# Minibinder design against a Shewanella DUF6265 family protein

Target, a DUF6265 family protein from Shewanella, or possibly one domain of it: MKSLLLLFILLTPFSTLAKQCNSLNQLTGLMGKWQSVQAHSTLQEQWHQVSDNTFEGSNETYNDQWQHNESLRLVNMSGGIYYLAKVRQNPLPVAFKLTHCKDALAVFENHDHDFPNKIEYDFIDSQHIRVTVSGQDNQGFELKFTRVNEPHNKDE

Starting design, a 64-residue minibinder: FAFAAIKITPENEEEAIEEIVNFMLALEDDLTSEEFEEKLKRVYPNLTEEEVEKVVKRYEEVMQ

A model of the two together, with the target as the first chain:
Amino acid sequence: MKSLLLLFILLTPFSTLAKQCNSLNQLTGLMGKWQSVQAHSTLQEQWHQVSDNTFEGSNETYNDQWQHNESLRLVNMSGGIYYLAKVRQNPLPVAFKLTHCKDALAVFENHDHDFPNKIEYDFIDSQHIRVTVSGQDNQGFELKFTRVNEPHNKDE
Amino acid sequence: FAFAAIKITPENEEEAIEEIVNFMLALEDDLTSEEFEEKLKRVYPNLTEEEVEKVVKRYEEVMQ
Repeated sequence: MKSLLLLFILLTPFSTLAKQCNSLNQLTGLMGKWQSVQAHSTLQEQWHQVSDNTFEGSNETYNDQWQHNESLRLVNMSGGIYYLAKVRQNPLPVAFKLTHCKDALAVFENHDHDFPNKIEYDFIDSQHIRVTVSGQDNQGFELKFTRVNEPHNKDE
Repeated sequence: FAFAAIKITPENEEEAIEEIVNFMLALEDDLTSEEFEEKLKRVYPNLTEEEVEKVVKRYEEVMQ
């Protein structure tokens, strides 16, 4: 019998990211703070877990004189996992259902929404994600995020 | 990041146009007016042609 260490090592090469879509624990690679820096603007997105069934997030797009915000939730509900997005100008969140969650790719879809109707998170590695926001007919855009690594804060 | 495009209304038109221009610049800068218009229609596909013209005009003013 090969050692338990060899069997354990063989089981660990598979990413813990998004292999199964039956709980939010498969999406924990999303946790933390992410940014995409342009010449004159910054996009940031952050996520934290508030319960076994809920992640909360937000994003900001800003420059020296302007800022835009979006509030986000991932919720595990009867019938599936849902990505909820709320912006200031809309009275209600828009919901996108998790339809694919393997091979480091999470896909959220809303076929009743004109644009966007699909949000994709491609977990390239522990430091990089690509987010694609899309619709029909080449509608959409792509964001390349890098993880923001914050220093430890030891409160006494 | 889901992005919910701001809708232009008579009550919010000036603010909405400013927000659209700022978001487009955050995605990509250094576009010609024609390139900006093409990308604008992909990111905000529900703008009317009149609304597109107003946003492009504002972009041109910002890039002076």

The site is a set of target strands and their adjoining loops, with hydrophobic residues such as L43, F115, F141 and L143 alongside charged ones such as E45, E70 and R88. The binder meets it with its N-terminal loop, helix 1 and the end of helix 2.

All structures and binding changes here are computed, not measured. Each step mutates the best design so far and is compared with it.

## The binder's contact surface

The first step, P45→F in the loop after helix 2, comes out behind in the prediction. Proline packs against target F115 and Q139, whereas phenylalanine keeps F115 and trades Q139 for D114. The loop may benefit from proline's rigidity, and the starting design stays.

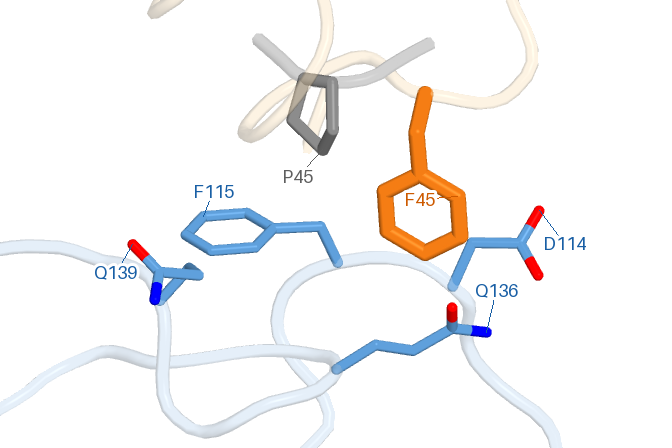
Binder P45→F near target D114, F115 and Q139, with the old side chain gray, the new one orange and target residues blue. Here and below, any dashes link polar atoms that lie close in one sampled model; the text counts only contacts that most of the models share.

E19→K, in helix 1, gives a far poorer predicted binder and is dropped. The glutamate rests on target W66 and hydrogen-bonds to H68, while the lysine variant cannot be placed reliably. A positive charge near target R88 is a plausible cause.

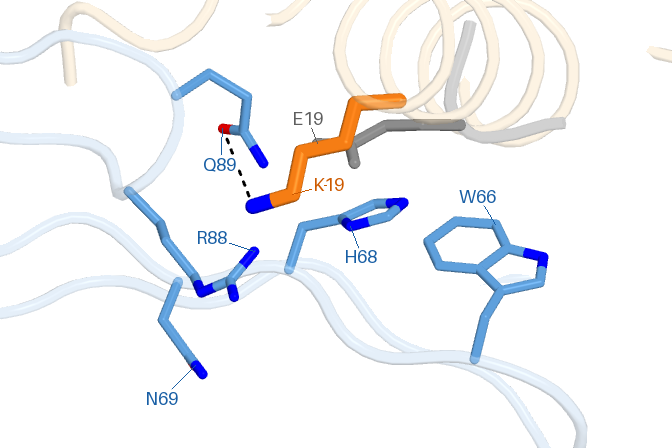
Binder E19→K with target W66, H68 and R88.

F3→I + L27→Q, in the N-terminal loop and helix 1, falls behind in the prediction and is not kept. The pose shifts, and binder residue 3 moves from target F115 and F141 to W66 and H68, keeping its backbone hydrogen bond to E70. Binder L27 packs on target F141, but the polar glutamine only grazes H40. This step alone cannot apportion the loss.

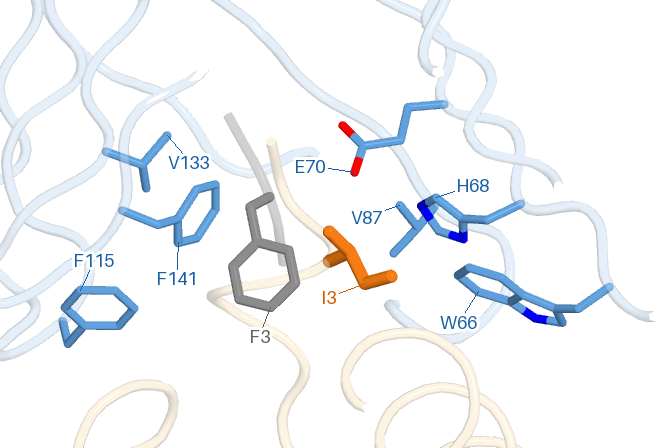
Binder F3→I among target W66, H68, E70, F115 and F141.

With N22→D + V43→I, in helices 1 and 2, the design comes out far behind in the prediction, so both are discarded. Binder residue 22 still packs on target W66 but swaps its hydrogen bond from N63 to H68. Isoleucine meets target F141 as valine does, yet binder F1 and F3 both lose that ring. Either the new charge or the added bulk could be responsible.

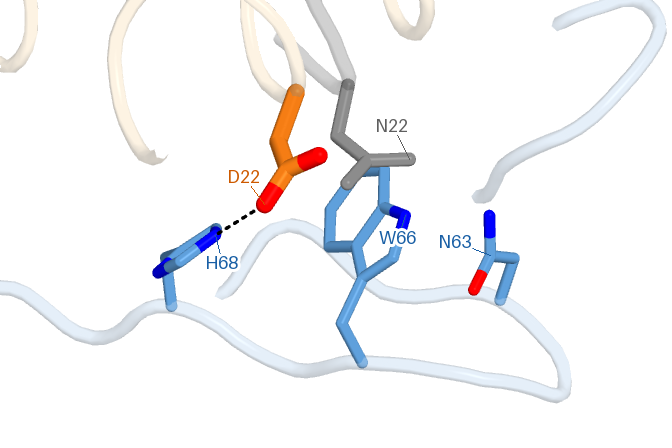
Binder N22→D beside target N63, W66 and H68.

## Where helix 1 ends

L27→E makes a much poorer predicted binder, and leucine stays. Glutamate still lies against target F141, while binder F3 loses target F115. A carboxylate is probably costly on an aromatic surface that leucine can cover without shedding tightly held water.

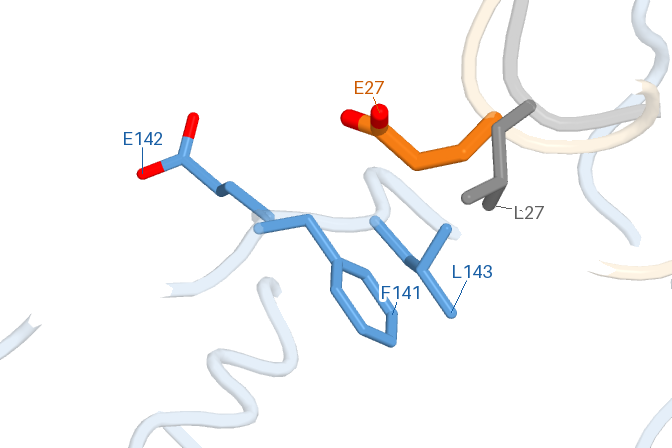
Binder L27→E next to target F141, E142 and L143.

The neighboring A26→R also lands far behind in the prediction and is set aside. Alanine sits in light contact with target Q38, S41, L43 and T61, and arginine leaves no dependable model of the complex. There may be too little room for a long, charged side chain.

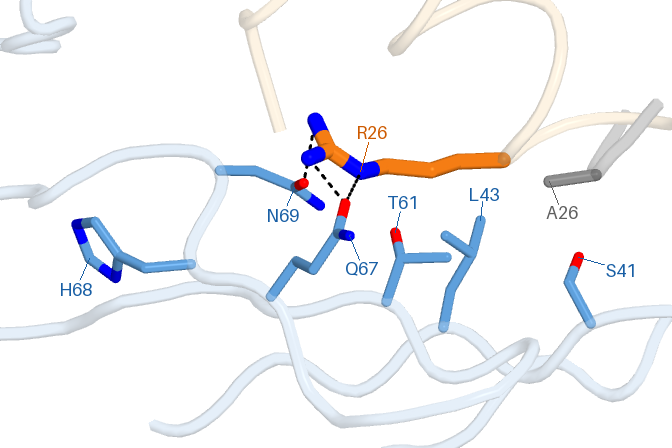
Binder A26→R with target S41, L43 and T61.

## The N-terminal loop and the target's strands

F3→I alone comes out ahead in the prediction and becomes the best design so far. Isoleucine again leaves target F115 and F141 for W66 and H68, retaining the backbone bond to E70. Binder F1 gives up backbone bonds to target E45 and Y121, forms one to E70, and gains packing on V131 and V133. The smaller residue may help by letting the terminus reseat. This result also points to L27→Q as the liability in the earlier pair, consistent with a need for hydrophobic packing there.

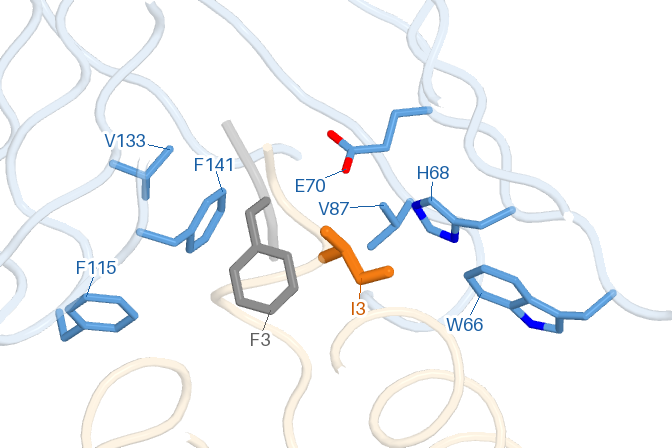
Binder F3→I with target W66, H68, E70, V133 and F141.

F1→T + A26→S is a poorer predicted binder and goes no further. The terminal phenylalanine occupies a largely hydrophobic pocket formed by target N59, V131, V133, F141, L143 and F145. Threonine keeps only F141 of these, while hydrogen-bonding to target E70 and, through its backbone, Y83. Serine makes the same light contacts as alanine. Lost packing or a poorly accommodated serine hydroxyl could explain the drop.

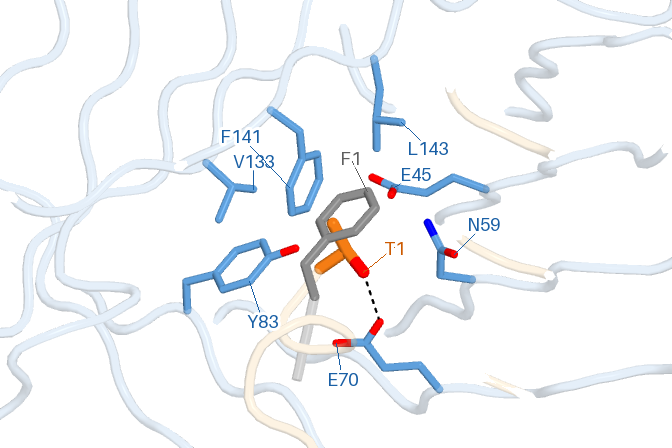
Binder F1→T among target E70, Y83, V133, F141 and L143.

The prediction puts A4→G + A5→S, both in the N-terminal loop, ahead, and the pair is carried forward. Binder A4 packs on target F115 and F141, whereas glycine merely brushes F115. Serine preserves the backbone bond to target N90 and adds a side-chain hydrogen bond to it. That bond, glycine's flexibility or both may outweigh the lost packing.

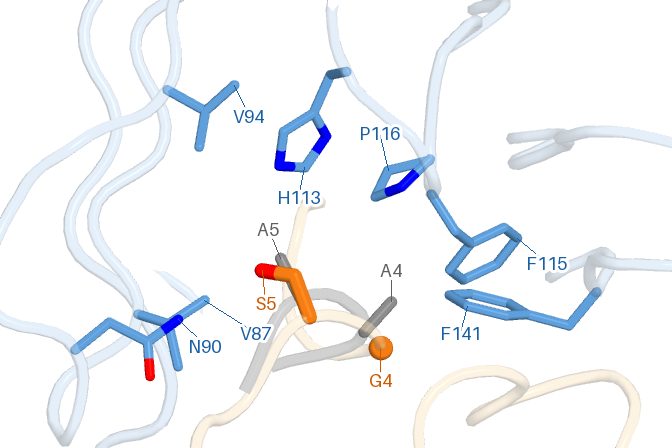
Binder A4→G + A5→S near target N90, F115 and F141.

F1→M + A16→S yields a better predicted binder, now the best design so far. Methionine gives up phenylalanine's contacts with target L43, E45, N59 and F141 but keeps V131, V133, L143 and F145. Its backbone bonds to target E70 as well as Y83, so a flexible hydrophobic chain may fit the pocket more easily. In helix 1, binder A16 has no consistent partner, and serine just reaches target Q89. Binder A26 also gains a backbone bond to target S36. Neither mutation can be credited alone.

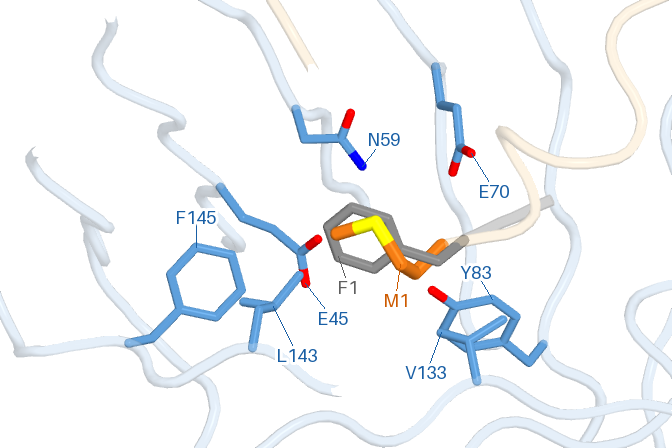
Binder F1→M with target E70, Y83, V133, L143 and F145.

## The hydrophobic patch and pocket

F23→L, in helix 1, falls far behind in the prediction, so phenylalanine remains. The ring packs on target L43 and F141, while leucine lies against W66 and H68. Binder I3 also loses its hold on target E70, and binder M1 loses V131. Leucine seems unable to replace the ring's broad surface, despite being hydrophobic.

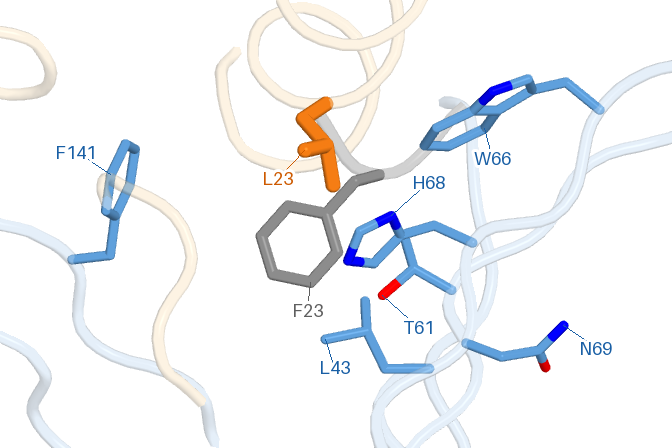
Binder F23→L among target L43, W66, H68 and F141.

M1→T + E28→D comes out about level in the prediction and is not adopted. Threonine exchanges methionine's pocket contacts for packing on target F141, still bonding to E70 and Y83. In the loop after helix 1, binder residue 28 loses its faint contact with target Q38. Binder S16 gains a hydrogen bond to target Q89. Filling the pocket therefore looks dispensable here, perhaps because polar bonds compensate, which cautions against blaming threonine for the earlier F1→T + A26→S loss.

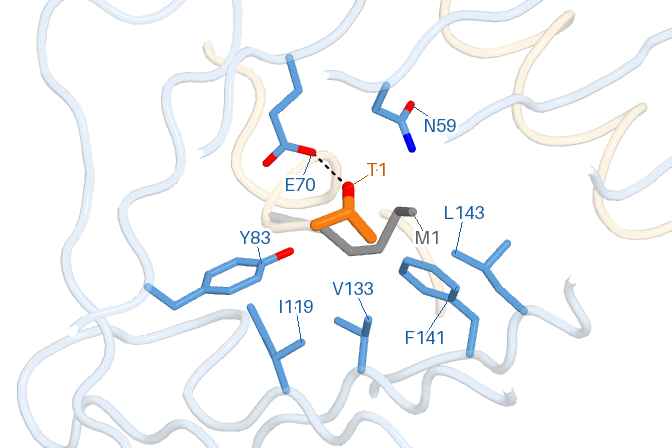
Binder M1→T with target E70, Y83, V133, F141 and L143.

A far poorer predicted binder results from G4→L + E28→K, and neither is kept. Leucine packs on target F115, P116 and F141, where glycine hardly makes contact, but binder M1 loses its backbone bonds to target E70 and Y83. Lysine finds no regular partner. Bulk at position 4 may pull the terminus out of place, although the charge reversal could contribute.

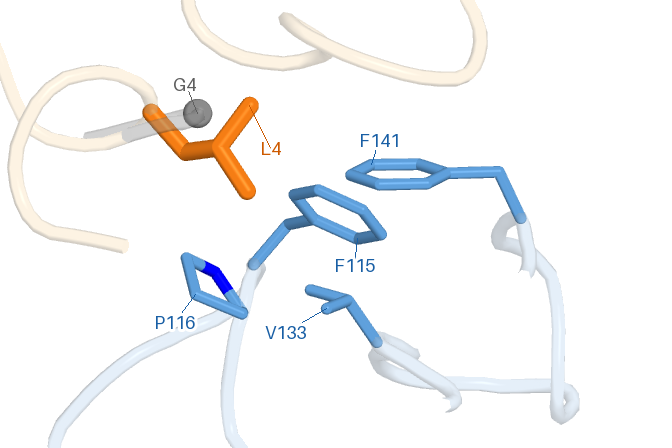
Binder G4→L beside target F115, P116 and F141.

M1→E comes out far behind in the prediction, leaving methionine in place. Glutamate hydrogen-bonds to target N59 and retains V133, L143 and the backbone bond to Y83, but loses V131, F145 and the bond to E70. Its carboxylate lies close to target E45 and E70. Repulsion in a partly hydrophobic pocket would explain why it fares so much worse than neutral threonine.

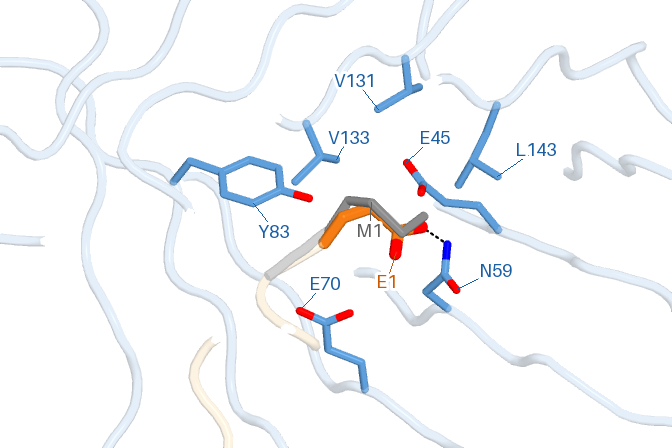
Binder M1→E among target E45, N59, E70 and Y83.

## Helix 1 beside the target's R88 loop

The helix 1 mutation E15→I is a far poorer predicted binder and is rejected. Glutamate forms a salt bridge with target R88, which isoleucine cannot make, and the variant has no trustworthy pose. The charge pair probably helps position the helix.

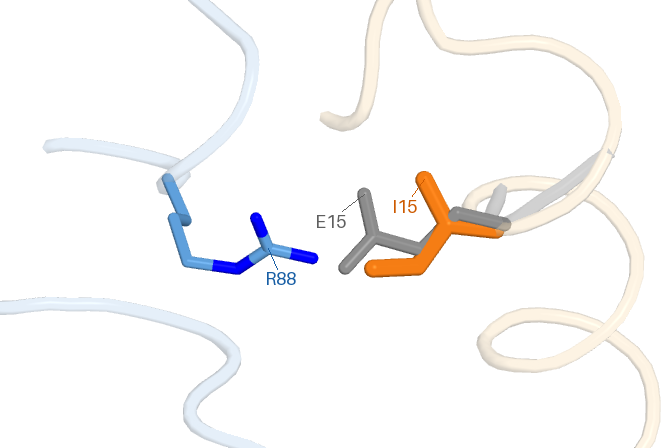
Binder E15→I, laid onto the earlier design's pose, with target R88.

E19→Q + F23→Y roughly ties in the prediction, so the best design so far stands. Binder E19 here contacts target Q67, R88 and Q89. Glutamine loses Q67 and the R88 salt bridge, but keeps its hydrogen bond to Q89 and adds bonds to N69 and the H68 backbone. Tyrosine keeps target L43 and trades F141 for N69. Together, a neutral polar residue at 19 and another aromatic at 23 appear acceptable.

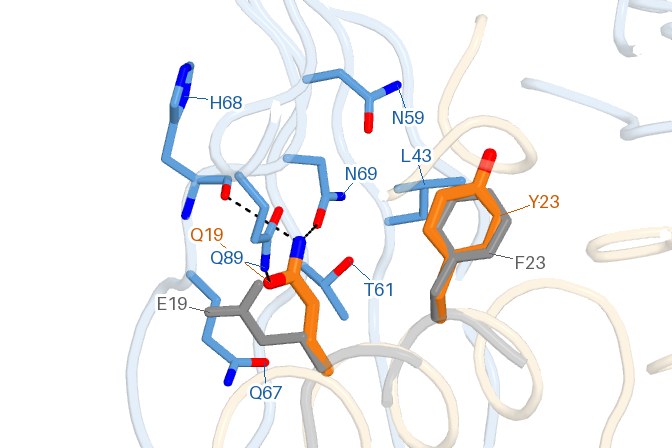
Binder E19→Q + F23→Y with target L43, Q67, H68, N69 and Q89.

## The resulting interface

The best design overall carries F1→M + F3→I + A4→G + A5→S + A16→S. It is a far better predicted binder than the starting design, with a confidently modelled interface.

Final sequence: MAIGSIKITPENEEESIEEIVNFMLALEDDLTSEEFEEKLKRVYPNLTEEEVEKVVKRYEEVMQ

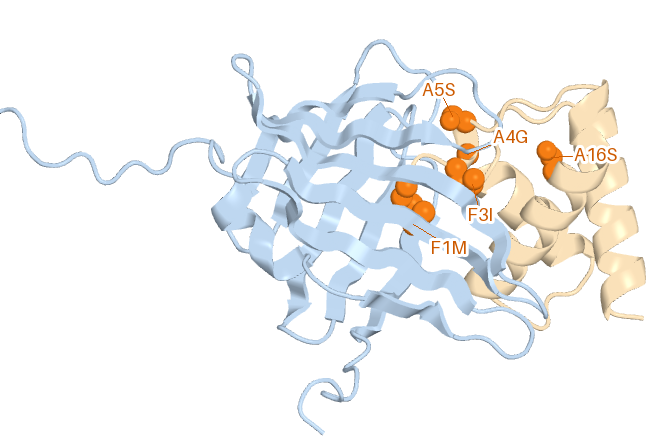
The final complex, with the target pale blue, the binder pale orange and side chains that differ from the start as orange spheres.

The predictions favor an N-terminal loop held by backbone hydrogen bonds to target E70, Y83 and N90. Binder position 1 suits an uncharged residue, with methionine reaching target V131, V133, L143 and F145, though threonine can be tolerated. Isoleucine is preferred to phenylalanine at 3. Glycine at 4 and serine at 5 are favored as a pair, the serine bonding to target N90.

On helix 1, they favor glutamate at 15 opposite target R88, and glutamate or possibly glutamine at 19. Binder position 23 calls for an aromatic against target L43, position 26 for a small residue, and position 27 for a hydrophobic one against target F141 and L143. After helix 2, proline is preferred to phenylalanine at 45, beside target F115.

The predictions argue against acids at binder positions 1 and 27, lysine at 19, arginine at 26, and loss of the acid at 15 or the ring at 23. Glutamine at 27 also looks unfavorable. Leucine at 4, lysine at 28, serine at 26, aspartate at 22 and isoleucine at 43 remain suspect, each appearing only in a pair that comes out behind.